Researcher: The target is a hemerythrin domain-containing protein from Micromonosporaceae: MIQDIVDFSSMQHDRIRRLCDEVDTAGRSGKQRLFNQLAELVSRHEFSDRKVIYPSVVDHTTGGAADAVACMVEAGNILRELSGLQRVAADDVTFDARFANLHRVLLNHMAHEERAEFPLLRLYVPAQRLHAMANEAHDVQTMRRRGSGRSGTSPAASRGAR

The starting minibinder is: MKISEKAKEQAKELLKDKYKAIYYIFNLMLDFNDDDGEDYEEAYEVLEKLANSDEEEAIEIIAEILQEYEEEEE

This is the structural model for those sequences.
Amino acid sequence: MIQDIVDFSSMQHDRIRRLCDEVDTAGRSGKQRLFNQLAELVSRHEFSDRKVIYPSVVDHTTGGAADAVACMVEAGNILRELSGLQRVAADDVTFDARFANLHRVLLNHMAHEERAEFPLLRLYVPAQRLHAMANEAHDVQTMRRRGSGRSGTSPAASRGAR
Amino acid sequence: MKISEKAKEQAKELLKDKYKAIYYIFNLMLDFNDDDGEDYEEAYEVLEKLANSDEEEAIEIIAEILQEYEEEEE
């Protein structure tokens, strides 16, 4: 049940944690598919953070701008490593080490948001607005199709590497 | 290239609230550089650089960006 933006984001964080564990423990047959699912979920989640959460933290909380900027720096690093890992086959010898790093950084980032941003939102933003933000975040994630050009860089692009 | 005094004064005004200034510049770069898609790389690099800069460095970075975007609008 989704009641406000903190509930929505916490549920998404839990889904991300579970999917990270699934990637970590996956056998060869499922790891690539699970990582692709994780990458899509993380990308949508960070996009809605940028469109819905960070503006409210910056504009409507006391002292929240510094925390929002710190979280945005973390998100940029996560998105960069995620993009780099998407170009590496899940059975590549470097994948497991790089994914373990990404997993740890992602957990720390989500914990940072949960400890710093979520309390500020509930302290400073009216409950009716927090509920509307949950709907906005959901809608933004379903409309997150701008510049989706991933289809042109998949297996066909790797043929020339041999 | 010489940064105009106007751009420096705009940067100083924004930097009265450092973190709101950084947030503003980040969104300016994302909105301006992409009509239908997004290129995060430069905007996130500037975000991180500004977050780690002192006031003098921040004035120069922001002023250069503000001046660059003024030229593109013409």

Modeller: All structures and binding outcomes here are computed predictions, with nothing measured.

Researcher: What happens with binder Phe26 to Met? The ring rests against target Arg50 and Met72.

Modeller: The edit is predicted to be harmful. Methionine keeps only target Met72, and the binder shifts, gaining polar contacts but losing those of its Leu47 and Glu48. The ring may help seat it. The starting design remains the template, the best so far.

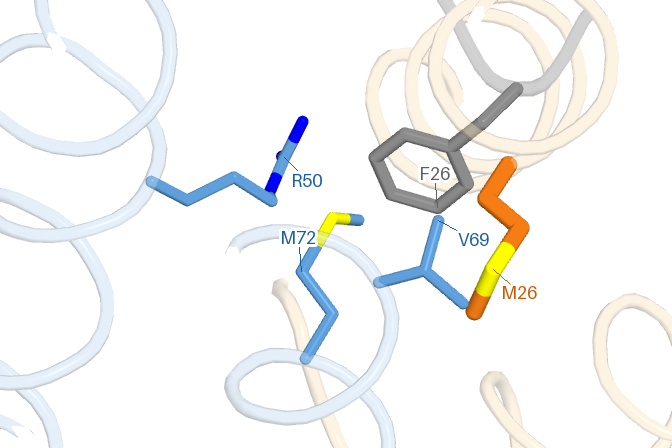
Phe26 to Met near target Arg50, Val69 and Met72, with the old side chain gray, the new orange and target residues blue. Throughout, dashed lines are the polar contacts of just the one model drawn; some don't hold up in repeat predictions, and the text doesn't count them.

Researcher: And Glu38 to Ser, where the binder has no stable target contact?

Modeller: It is predicted to be harmless but no help, so the template stays. Serine finds no partner either.

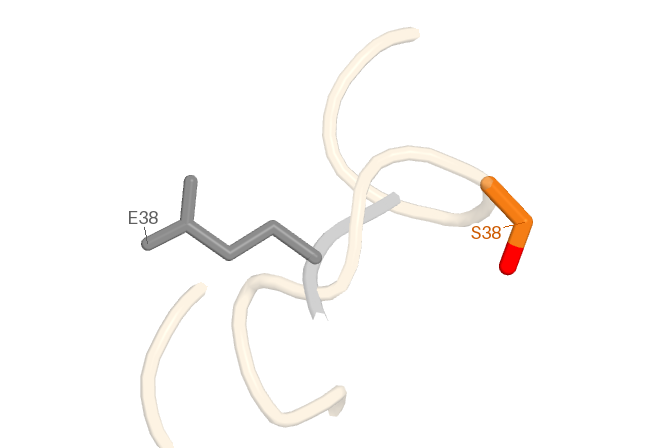
Glu38 to Ser, with no target residue nearby.

Researcher: What about Tyr23 to Ile, Leu47 to Met and Glu48 to Met? The tyrosine touches target Tyr54, Pro55, Val58 and Met72, the leucine Met72 and Val73, and the glutamate Val73.

Modeller: This candidate is a far poorer predicted binder. It has no reliable bound arrangement to interpret. Losing the broad tyrosine ring may matter, but no edit can be singled out.

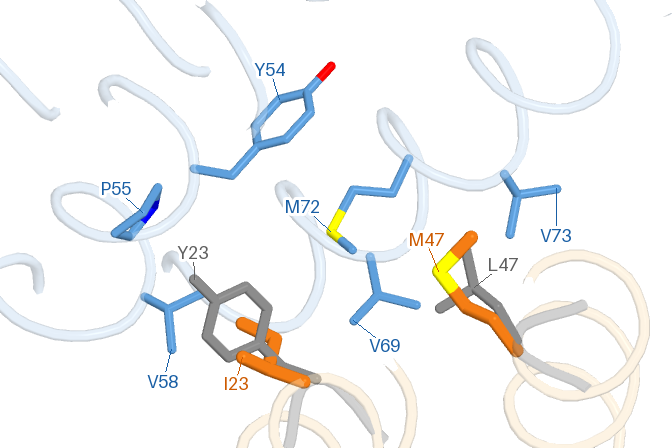
Tyr23 to Ile and Leu47 to Met, overlaid on the template's pose near target Tyr54, Val58, Met72 and Val73.

Researcher: Take Lys20 to Glu, Leu47 to Lys and Glu48 to Asp. The lysine meets target Val58, while the other two share Val73.

Modeller: Together they are predicted to be harmful. Binder Glu20 touches target Ala65, the new lysine lies on target Val69 and Val73, and the aspartate loses contact. A charge probably suits those valines poorly.

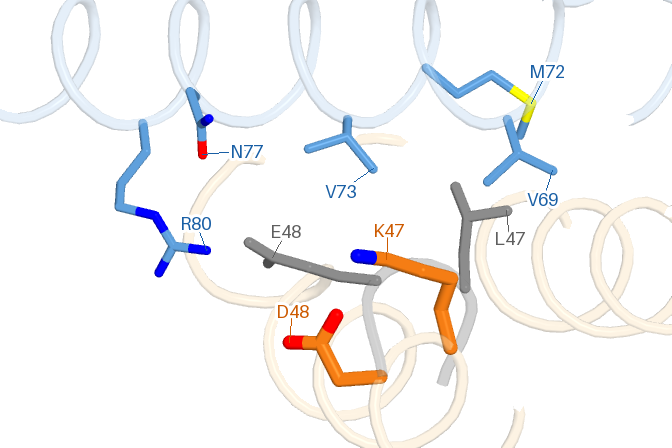
Leu47 to Lys and Glu48 to Asp near target Val69, Met72 and Val73.

Researcher: How does Tyr44 to Leu fare? The ring lies over target Gly76.

Modeller: It gives a poorer predicted binder. Leucine touches target Val73 instead, and several other packing contacts go. Glycine leaves room on a helix surface that a flat ring probably fills better.

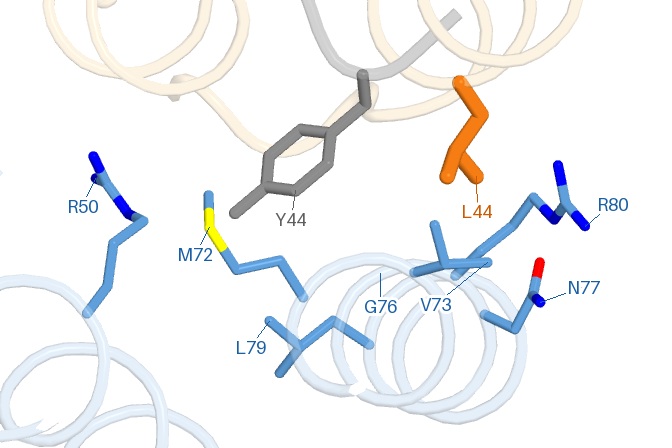
Tyr44 to Leu near target Val73, Gly76 and Leu79.

Researcher: And Leu47 to Ile, where leucine meets target Met72 and Val73?

Modeller: That is predicted to be very harmful. The binder shifts, and isoleucine keeps target Met72 but loses Val73. This template may depend on that packing, though the contacts hardly explain so large an effect.

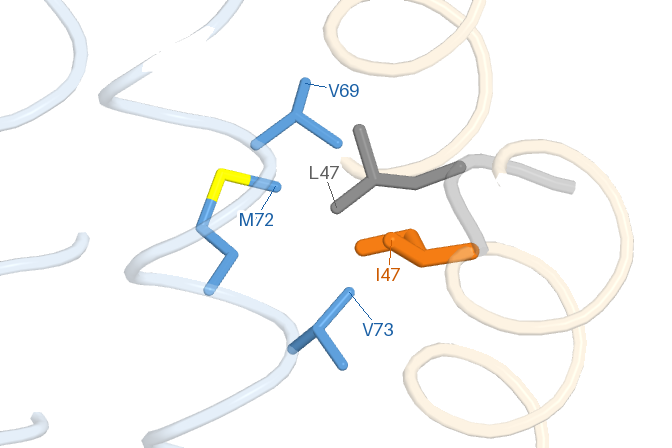
Leu47 to Ile near target Val69, Met72 and Val73.

Researcher: Binder Tyr40 grazes target Arg50. What does Tyr40 to Glu do?

Modeller: It is predicted to be helpful, and this candidate becomes the template. Glutamate forms a salt bridge with target Arg50, which apparently outweighs binder Lys20 slipping off target Val58.

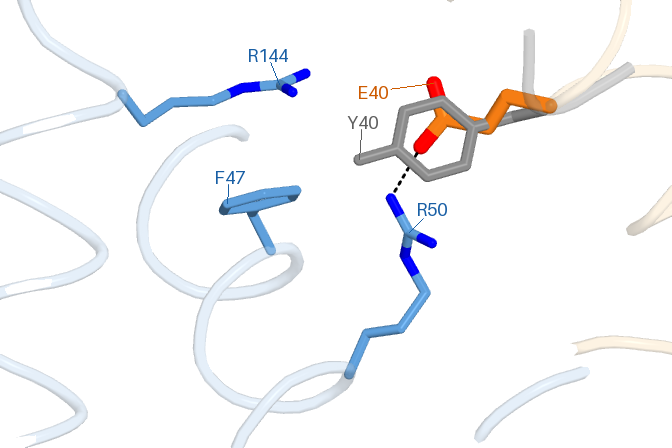
Tyr40 to Glu near target Phe47, Arg50 and Arg144.

Researcher: Consider Lys20 to Arg, Ile22 to Leu and Glu72 to Ala. The lysine brushes target Val58 and Ala65, the isoleucine sits on Val69, and the glutamate has no lasting partner.

Modeller: The set is predicted to be neutral and is not kept. Arginine hydrogen-bonds to the backbone of target Val58 and pairs with Asp59, leucine retains Val69, and alanine skims Pro155. Exposed polar contacts may gain little because water competes for them.

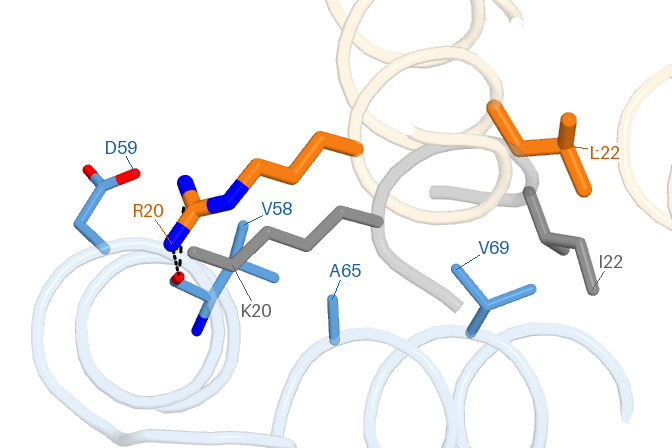
Lys20 to Arg and Ile22 to Leu near target Val58, Asp59 and Val69.

Researcher: What of Phe26 to Asn, Leu30 to Arg and Glu40 to Asp? All three currently contact target Arg50, and the ring also meets Met72.

Modeller: The result is a far poorer predicted binder. Asparagine keeps only target Met72, the shorter aspartate loses the salt bridge, and arginine puts a positive charge against target Arg50. Each could contribute.

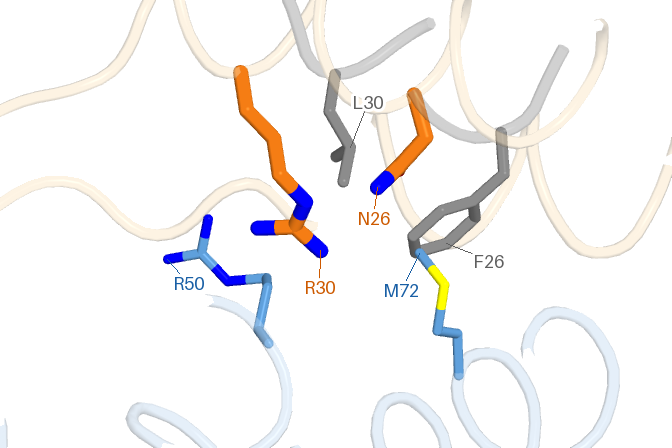
Phe26 to Asn and Leu30 to Arg near target Arg50 and Met72.

Researcher: And Leu30 to Met, Glu41 to Leu and Ala51 to Tyr? The leucine rests on target Arg50, the glutamate has no stable contact, and the alanine just reaches target Val69 and Val73.

Modeller: This is a better predicted binder, and all three edits enter the template. Binder Leu41 lies against target Leu79 and Arg80, the tyrosine covers target Val69, Ala70 and Val73, and methionine only brushes Arg50. Binder Asp35 also gains a backbone hydrogen bond with target Arg50. Burying more nonpolar surface probably helps, though the credit cannot be divided.

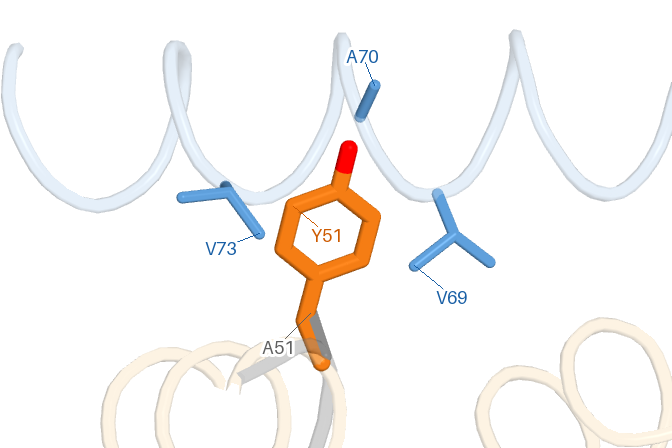
Ala51 to Tyr near target Val69, Ala70 and Val73.

Researcher: Binder Asp31 has no consistent target contact. What about Asp31 to Glu?

Modeller: The edit is predicted to be harmless, without benefit, and is left out. The longer acid still engages nothing steadily.

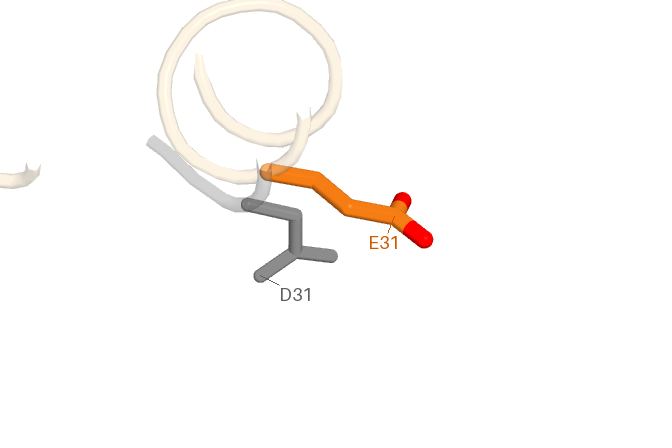
Asp31 to Glu, with no target residue nearby.

Researcher: Take Tyr19 to Pro, Ile22 to Phe and Gly37 to Glu. The tyrosine covers target Ala65, Ala66 and Val69, the isoleucine shares Val69, and the loop glycine has no partner.

Modeller: The candidate is a comparable predicted binder, so the template stands. Proline keeps both alanines, phenylalanine keeps target Val69, and glutamate hydrogen-bonds to target Ser83, while binder Asp35 loses its backbone bond. Gains and losses may cancel.

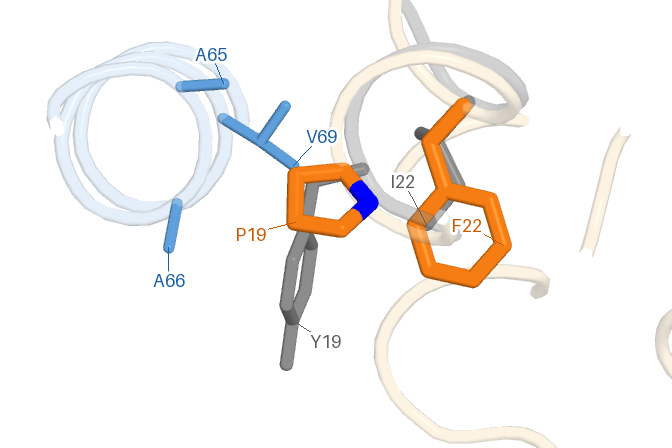
Tyr19 to Pro and Ile22 to Phe near target Ala65, Ala66 and Val69.

Researcher: How about Phe26 to Glu, Glu40 to Gln and Tyr51 to Ile? The first two engage target Arg50, and the tyrosine spans target Val69, Ala70 and Val73.

Modeller: They are predicted to be strongly harmful. Binder position 26 keeps only target Met72, neutral glutamine cannot form the salt bridge, and isoleucine reaches only target Val69. New salt bridges from binder Asp31 apparently cannot make up for these losses.

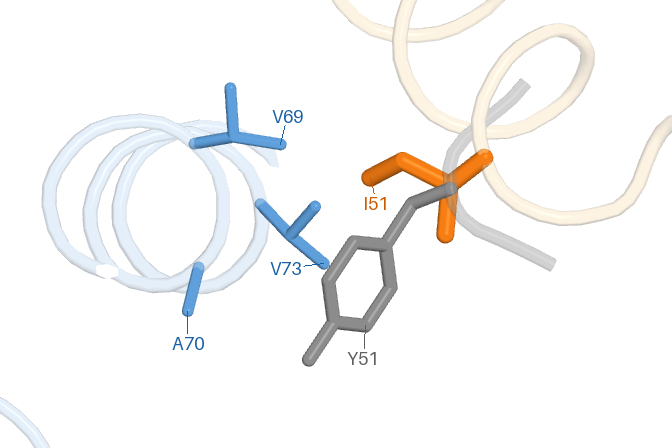
Tyr51 to Ile near target Val69, Ala70 and Val73.

Researcher: And Glu40 to Asp, Tyr51 to Trp and Glu72 to Phe? The first pairs with target Arg50, the second covers that same valine-rich patch, and the third has no stable contact.

Modeller: That makes a poorer predicted binder. Tryptophan keeps the tyrosine's partners and phenylalanine finds none, but aspartate scarcely reaches target Arg50, and binder Asp35 loses its polar contacts. The shortened acid is a plausible cause, though it is not isolated.

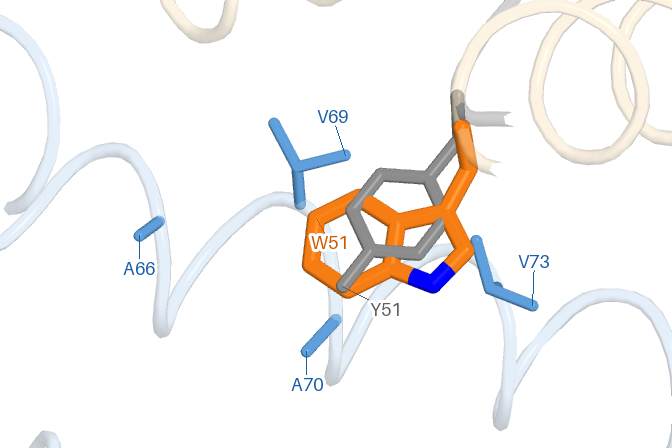
Tyr51 to Trp near target Val69, Ala70 and Val73.

Researcher: Binder Leu47 now touches target Val69, Met72 and Val73. What does Leu47 to Val do?

Modeller: It is predicted to be harmless, with no gain, so leucine stays. Valine keeps only target Met72, just as isoleucine does in the earlier template at much greater cost. Perhaps binder Tyr51, now covering both target valines, makes this position more forgiving.

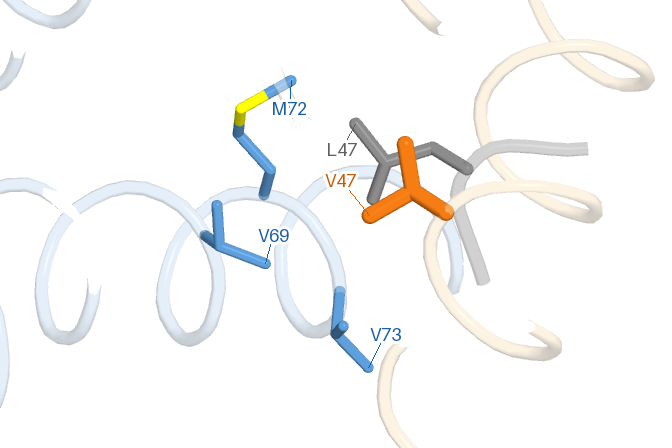
Leu47 to Val near target Val69, Met72 and Val73.

Researcher: What about Tyr19 to Val, Glu45 to Gln and Glu64 to His? The first lies on target Ala65, Ala66 and Val69, the second grazes Arg80, and the third has no partner.

Modeller: These are predicted to be neutral and are not adopted. Contacts at all three positions are unchanged, suggesting that binder position 19 does not need a ring.

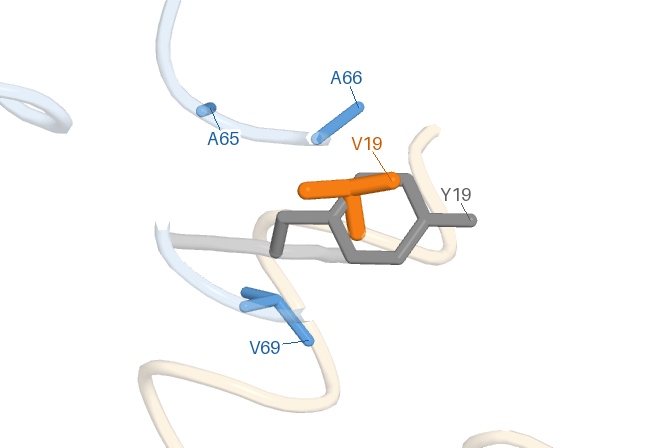
Tyr19 to Val near target Ala65, Ala66 and Val69.

Researcher: Which design is best overall?

Modeller: The template carrying Leu30 to Met, Tyr40 to Glu, Glu41 to Leu and Ala51 to Tyr is a far better predicted binder than the start, with a confidently modelled interface: MKISEKAKEQAKELLKDKYKAIYYIFNLMMDFNDDDGEDELEAYEVLEKLYNSDEEEAIEIIAEILQEYEEEEE

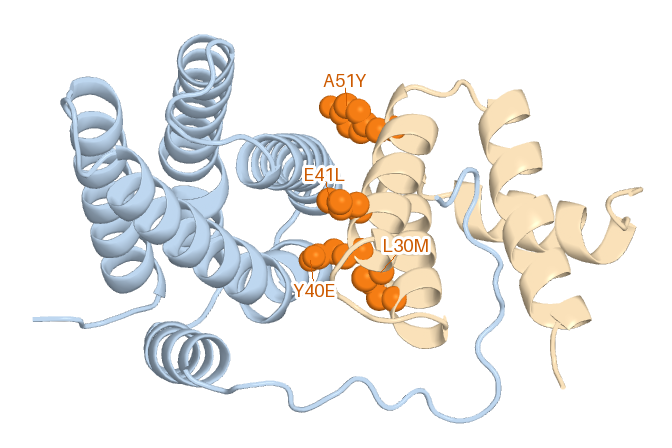
The final complex, with the target pale blue, the binder pale orange and changed side chains as orange spheres.

Researcher: What does this target want from a binder?

Modeller: The predictions favor broad nonpolar coverage of the target helix from Ala65 to Arg80. That means aromatic rings at binder positions 23, 26, 44 and 51, and leucines at 41 and 47, although only 26, 44 and 47 are varied alone. They also favor glutamate at binder position 40, long enough to pair with target Arg50. Binder positions 19 and 22 appear to accept other nonpolar shapes.

They disfavor removing those rings, shortening or neutralizing binder Glu40, and placing positive charge beside target Arg50 or on the target's valines. Even a conservative edit to binder Leu47 can be costly, depending on the template.